# Designing a minibinder against 3-dehydroquinate dehydratase

The target, a bacterial 3-dehydroquinate dehydratase: MKILILNGPNLNLIAQRDKSNYGGKDFNIILEELKKEFQDVIFSYFQSNSEGELIDKIHEASKIYDGLIINPGGYAHTSVAIKDALEICKIPKIEVHLSNLAQREDFRQNLLTASSCDGYISGLKDLGYYLAVIAVKRLNSERSYT

The starting binder, 66 residues long: MEKEKIIEYEDKDGKPAKLKFIFYTLKNAKDKKTPVVTIKPESDNLPQDVIERILDYILKFFKENR

The predicted pose of the binder on its target:
Amino acid sequence: MKILILNGPNLNLIAQRDKSNYGGKDFNIILEELKKEFQDVIFSYFQSNSEGELIDKIHEASKIYDGLIINPGGYAHTSVAIKDALEICKIPKIEVHLSNLAQREDFRQNLLTASSCDGYISGLKDLGYYLAVIAVKRLNSERSYT
Amino acid sequence: MEKEKIIEYEDKDGKPAKLKFIFYTLKNAKDKKTPVVTIKPESDNLPQDVIERILDYILKFFKENR
């Protein structure tokens, strides 16, 4: 099973957003932990601050991967273009957000890209990615015998 | 359609804590539902048994609301 993890703007700097002067958990560490836990999954990772690059990767994902895990950053609330790309993409899609890093109660009422996904998880930092992998695997299991 | 659930736990340091789930659905472009789960733990120091309980609630909600 091949899963793409796609991180949007500023998510290459997760540790700096949480910590002032010492190493927090860089996403490379999170990704290595996912690979260790899910040895039956082949992970690919892409991060971009560019809406267009994220859209292009979403278009490619439906041809290459069995599932998509996306954290679109701030685009989650603003990007109709990413929403439309996710809608076109027919593989299982779980959106993840690190909401305990952002104290934005109103964003849950403005989940624009999530409405084109199969599920949304927020509030658990790196654990949200672990749970999203399990959700994608469940969705693939359901689709594989149709 | 919004549901709240609170579970109580001891964190890895033995401190009592609560975590709140907020569950709801979004209508997507094809009239399907998107299950949304937001989780607010008081302590991020989550023991493995609590992580497994969180997982069970999320997966059950996703299965029931797709």

The site centres on the target strand from G119 to S122, which pairs with binder strand 3 through backbone hydrogen bonds. On one side, binder strand 2 covers target L111, A114 and S115. On the other, the binder's helix lies against a largely hydrophobic target helix running from L127 to E142.

All structures and binding outcomes here come from computed predictions, not measurements. Each variant is made from, and compared with, the best design so far, called the parent. Mutations are always in the binder.

## The loop after strand 3 and the helix

What happens when the loop after strand 3 takes D44Y and L46I? The variant is predicted to bind more tightly. D44 forms a salt bridge with target K125. The tyrosine gives this up, but packs against target Y22, L124 and K125 and hydrogen-bonds to target Y22 and G123. Position 46 only grazes target L124 and L127 either way, so the ring's broader contact is the likelier cause. Both mutations carry forward.

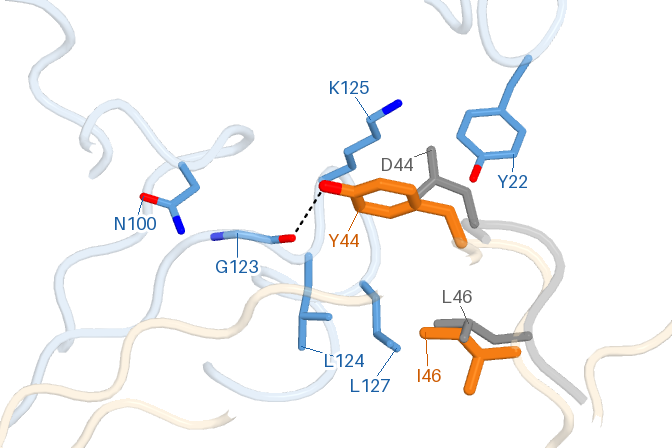
D44Y and L46I beside target Y22, G123, L124, K125 and L127, with old side chains gray, new ones orange and target residues blue. These views use one predicted model apiece and draw its polar contacts as dashes; a bond that most other predictions lack is treated as absent in the text.

How does the helix respond to Q48R and F62I? Predicted binding is sharply reduced, and the parent stays. F62 rests against target I94, G119, I121 and A135, while isoleucine merely brushes target D118, suggesting that it cannot fill the ring's space. R48 loses a faint contact with target Y130, and binder Y44 and I51 lose contacts too.

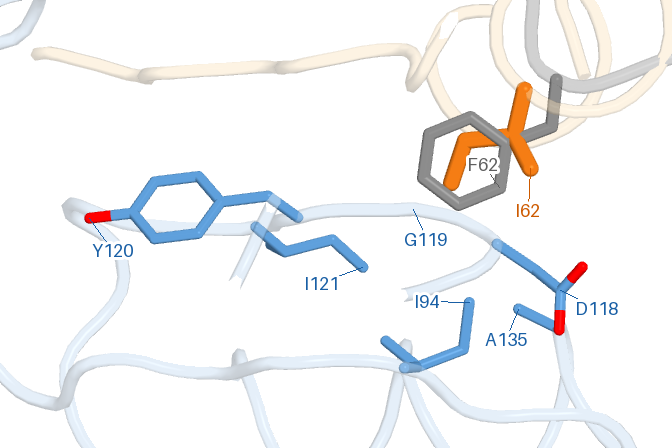
F62I among target I94, D118, G119, I121 and A135.

## The strands and their flanks

What do Y24F in strand 2 and V36S and I39V in strand 3 do together? They are expected to enhance affinity, and all three enter the parent. Y24 only skims target L111 at this stage, whereas F24 packs against target R108, L111 and Y120. Removing the hydroxyl may let the ring settle onto this partly hydrophobic patch, though the change is not tested alone. S36 keeps target Y120 but loses L111, and V39 preserves both backbone pairing with target S122 and packing against L124. Elsewhere, binder N28 gains a hydrogen bond to target E87, and binder K32 a salt bridge to target D118.

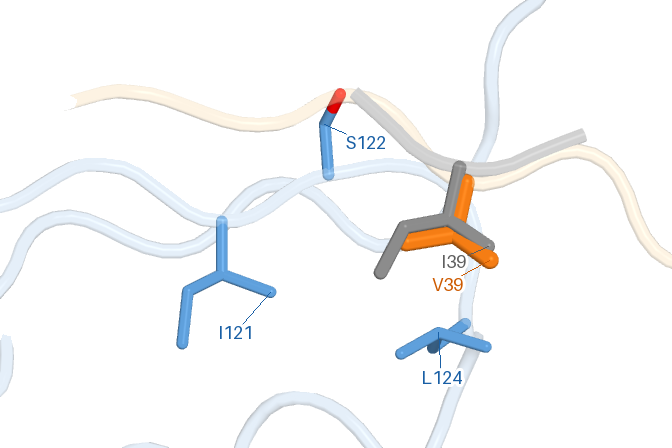
I39V next to target I121, S122 and L124.

What follows from K30R in a loop, T34S in strand 3 and E52V in the helix? The modelled interface deteriorates markedly, so none is kept. T34 hydrogen-bonds to the backbone of target A114, S115 and C117 and lies against G119. Serine, one methyl group smaller, still touches S115 but loses that hydrogen bond and the G119 contact. R30 brings positive charge near target K90, and V52 loses a light touch on target Y130. Looser anchoring and repulsion may both contribute.

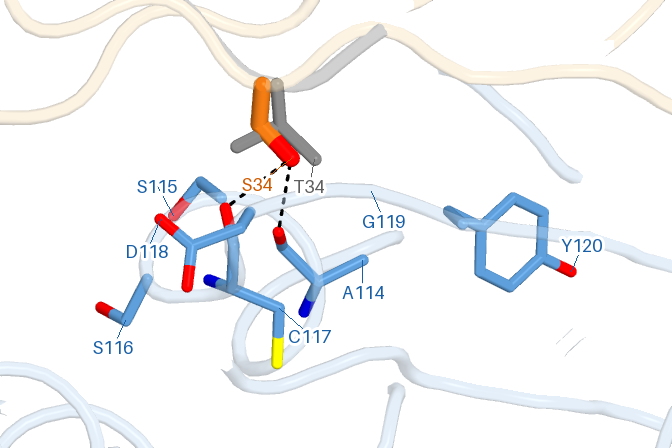
T34S along target residues A114 to Y120.

How does V37T in strand 3 fare alongside I51F, E52N and R66K in the helix? This set is predicted to destabilize the complex severely and is dropped. In the parent, V37 packs against target I121, I51 meets target L127, E52 grazes target Y130, and R66 engages target L139 and E142. The variant cannot be placed reliably, so its contacts are unknown. A hydroxyl beside I121 or a bulky ring beside L127 could be responsible.

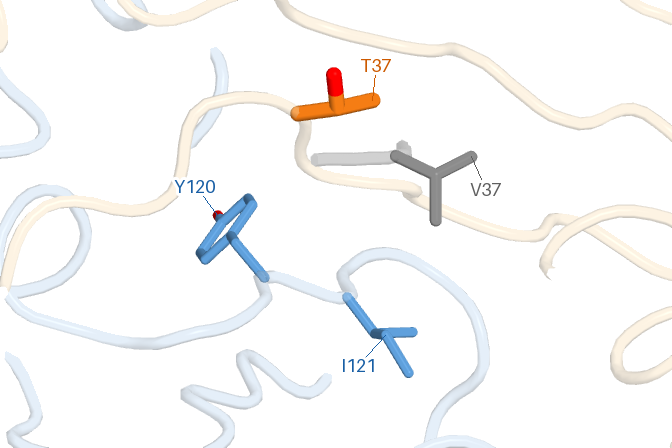
V37T near target Y120 and I121, with the variant laid onto the parent's pose.

What if the loop mutations E2W, K30R and R66K accompany Q48Y in the helix? The variant is predicted to bind much more weakly and is discarded. W2 forfeits the salt bridge from E2 to target R108 and finds no steady replacement. K66 still pairs with target E142 but lacks arginine's packing against target L139. These losses look more important than the marginal contacts: R30 still grazes target E87, while Y48 leaves target Y130.

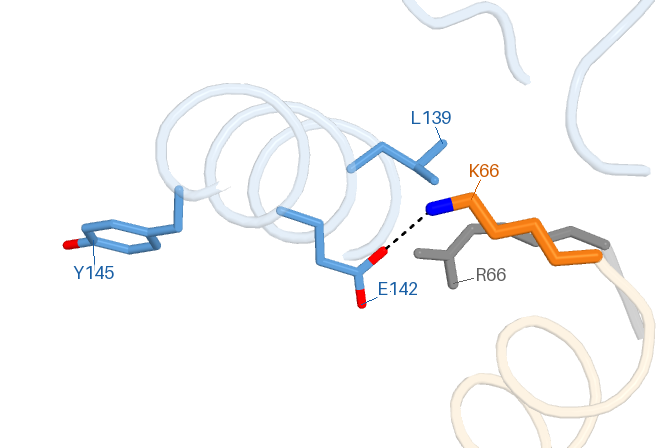
R66K with target L139, E142 and Y145.

Do F23G in strand 2 and K40E in strand 3 change anything? Predicted binding is reduced, so the parent stands. Position 23 has no lasting target contact in either form, and position 40 only brushes target N100, so their own contacts explain little. Elsewhere, binder K32 loses its salt bridge, and target I121 gains binder I58 as a partner but loses V37. Glycine is a poor strand former and may loosen the sheet.

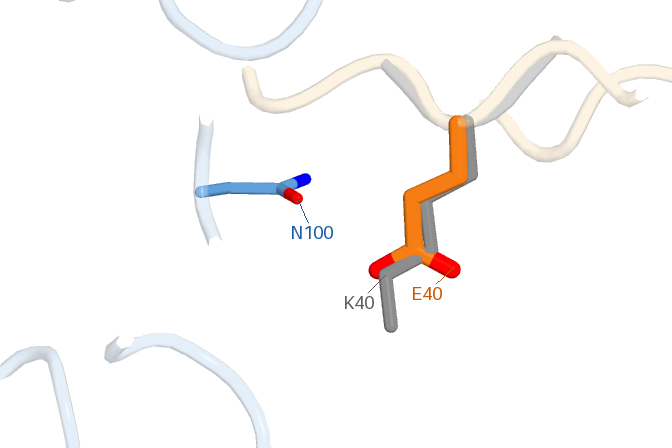
K40E beside target N100.

Where do L26R in strand 2, P41Y in strand 3 and K63E in the helix lead? They are expected to reduce affinity greatly and are not retained. The parent's L26 nestles against target L111, A114 and S115, P41 touches target L124, and K63 lies near target E142. No dependable arrangement emerges for the variant. Burying a charge at 26, crowding position 41 and placing an acid near E142 are all possible costs.

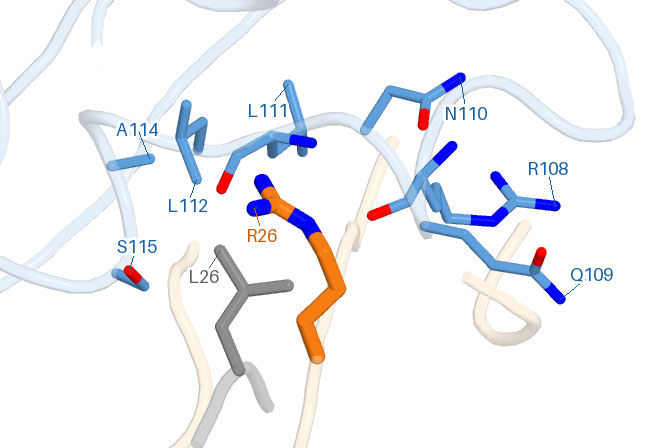
L26R overlaid on the parent's pose, near target R108, L111, A114 and S115.

What is the effect of F24Q, K32R and K40R across strands 2 and 3? The modelled interface deteriorates substantially, leaving the parent in place. Q24 loses all the ring's packing against target R108, L111 and Y120, and R40 has no steady contact. Binder T34, V37 and P41 also lose interactions. R32 keeps the salt bridge to target D118, adds one to E87 and hydrogen-bonds to the backbone from S115 to C117. These polar gains apparently cannot offset the losses.

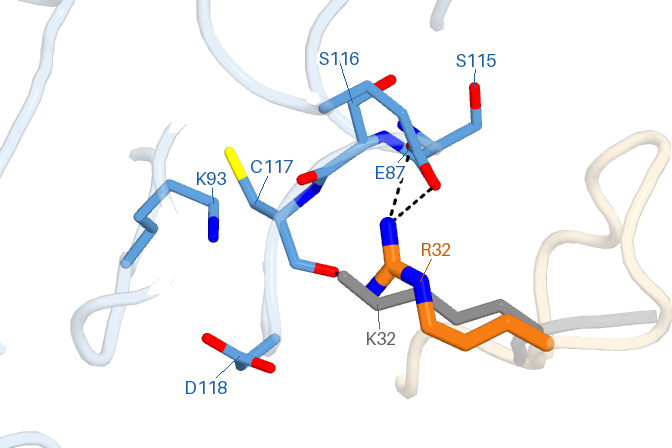
K32R with target E87, K93 and S115 to D118.

How do N28H in strand 2 and T34D in strand 3 affect the complex? They are predicted to destabilize it strongly, and neither is kept. N28 hydrogen-bonds to target E87 and S115, while T34 bonds to the target backbone at A114, S115 and C117. The variant's placement is too uncertain to read new contacts. Aspartate normally cannot donate a side-chain hydrogen bond, so it may be a poor partner for backbone carbonyls, although H28 could also contribute.

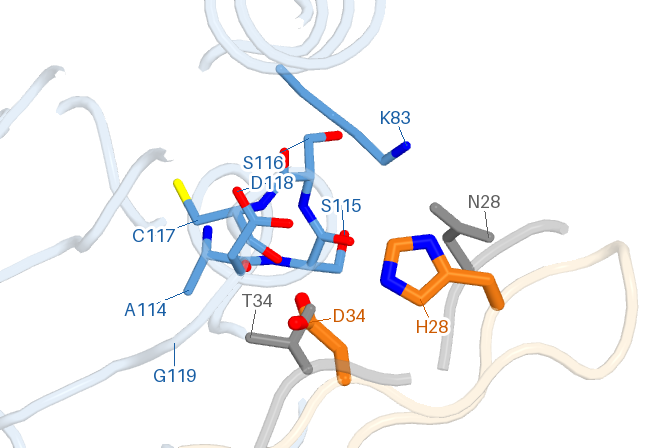
T34D and N28H superimposed on the parent's pose, near target K83 and A114 to G119.

## The rim and the helix face

What comes of E10I in strand 1, A29E in a loop, K40E in strand 3 and L55A in the helix? Predicted binding is improved, and this variant becomes the parent. E29 forms a salt bridge with target K83, where alanine has no steady contact. E40 pairs with target R104, where lysine only grazes N100. Position 10 stays off the target, and A55 gives up most of leucine's packing against target L131 and I134, while binder I51 and L59 gain contacts with target Y130 and I134, respectively.

Matching the target's positive charges plausibly helps. Yet K40E forms no such bridge when paired with F23G, so its value seems to depend on context.

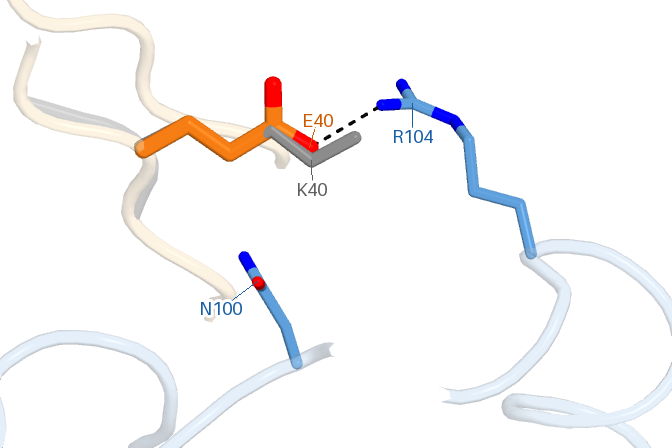
K40E with target N100 and R104.

Do I6V in strand 1 and K33R in strand 3 make a difference? Predicted binding is essentially unchanged, and the parent is retained. Neither position holds a steady target contact before or after, and both swaps preserve side-chain character. Binder K32 loses a hydrogen bond to the backbone of target S116 at no evident cost.

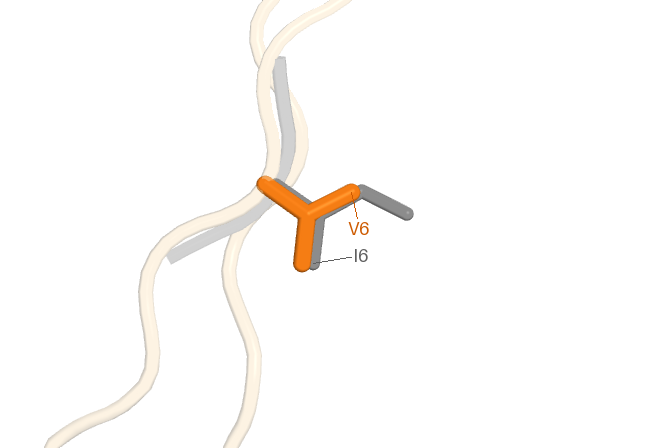
I6V, with no target residue close enough to be drawn.

What results from L26F in strand 2 with I54M, L59N and K63R in the helix? The variant is predicted to bind more weakly and is set aside. F26 keeps leucine's partners, M54 packs against target L124, and R63 forms a salt bridge with target E142. However, N59 loses target I134 while keeping A135 and R138, and binder N28 loses its bond to target E87. A polar amide on the hydrophobic helix face may outweigh the gains, even though binder A55 now reaches I134.

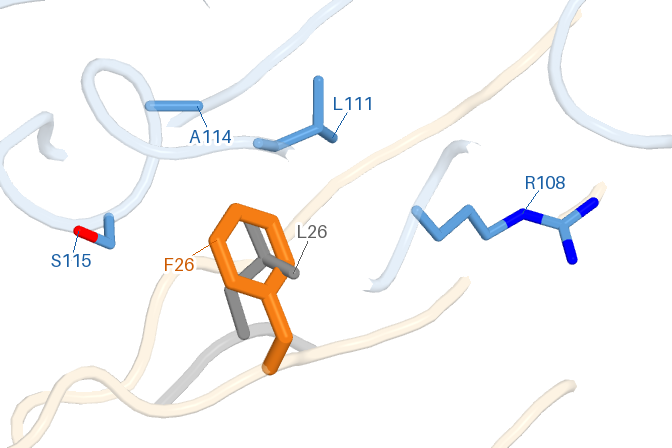
L26F against target R108, L111, A114 and S115.

## The sheet and the paired strand

How does the sheet take E4L, I22V, F24Y and K32L? Together they are expected to reduce affinity, so the parent remains. Y24 keeps target R108 but loses L111 and Y120, echoing tyrosine's sparser contacts earlier. L32 cannot make lysine's salt bridge to target D118 or its hydrogen bonds to S116 and C117. Binder N28 and E29 also lose their polar links, though binder K30 gains one to target E87. Binder positions 4 and 22 have little or no contact, making 24 and 32 the likelier causes.

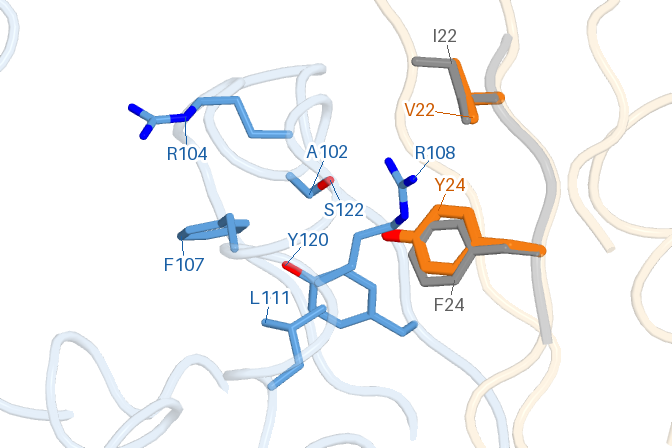
F24Y and I22V near target R104, R108, L111 and Y120.

What about P35H and P41T in strand 3, with I51V in the helix? The modelled interface deteriorates steeply, and the mutations are dropped. H35 keeps backbone pairing with target Y120 and adds it with D118, while V51 still meets target L127 and Y130. T41 loses target L124, and binder K63 comes close to the like-charged target R138. The prolines may help hold the strand's shape, since the contacts only partly explain so large a drop.

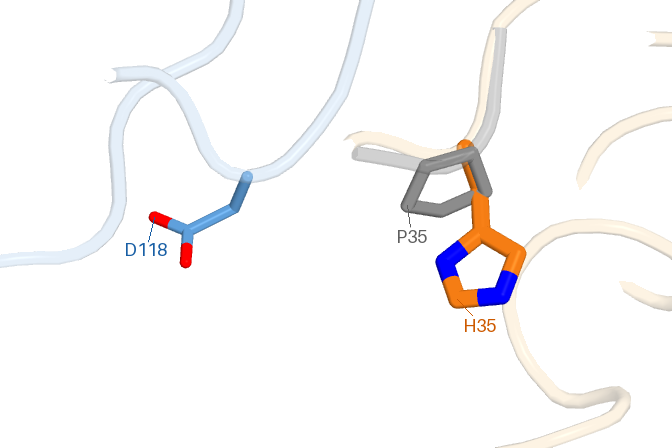
P35H beside target D118.

How do E2D near the N terminus, P35Q in strand 3 and I58V in the helix compare with the parent? Predicted binding is greatly reduced, and none carries forward. The shorter D2 loses the salt bridge to target R108, presumably through lack of reach. Q35 preserves backbone pairing with target Y120, and V58 loses a faint contact with target I121. The missing bridge and the loss of proline's rigidity are both candidates, but cannot be separated.

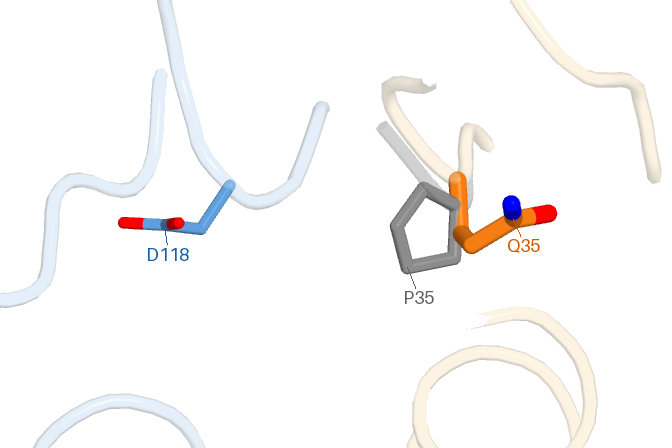
P35Q beside target D118.

## What this target wants from a binder

The best design carries E10I, Y24F, A29E, V36S, I39V, K40E, D44Y, L46I and L55A. It is predicted to bind far more tightly than the starting binder, with a confidently modelled interface.

Its sequence: MEKEKIIEYIDKDGKPAKLKFIFFTLKNEKDKKTPSVTVEPESYNIPQDVIERIADYILKFFKENR

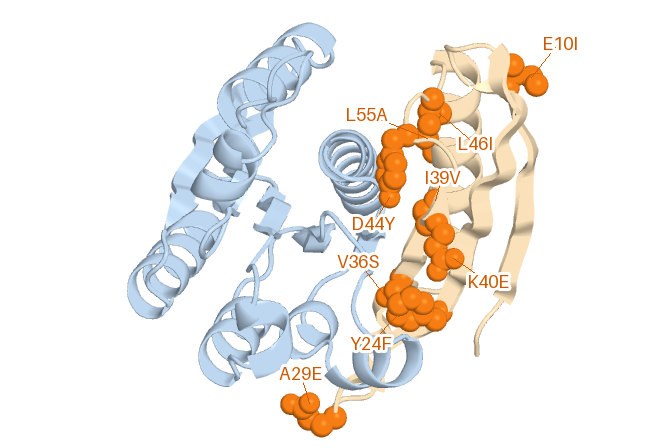
The final complex, with the target pale blue, the binder pale orange and side chains that differ from the start as orange spheres.

The predictions favor a binder strand paired with target Y120 and S122 through positions 35, 37 and 39, with threonine at 34 bonding to the neighbouring target backbone. Around it they favor hydrophobic packing: phenylalanine at binder positions 24 and 62, tyrosine at 44, and aliphatic side chains at 26, 37, 39, 51 and 59. At the rim they favor complementary charges, with binder E2, E29, K32, E40 and R66 facing target R108, K83, D118, R104 and E142, respectively.

Because every variant combines mutations, these preferences are inferences. The predictions argue against polar or charged residues at binder positions 24, 26 and 59, a smaller side chain at 62, glycine within strand 2, and replacing E2, T34 or the prolines at 35 and 41. Added salt bridges do not reliably make up for lost packing at the main hydrophobic positions.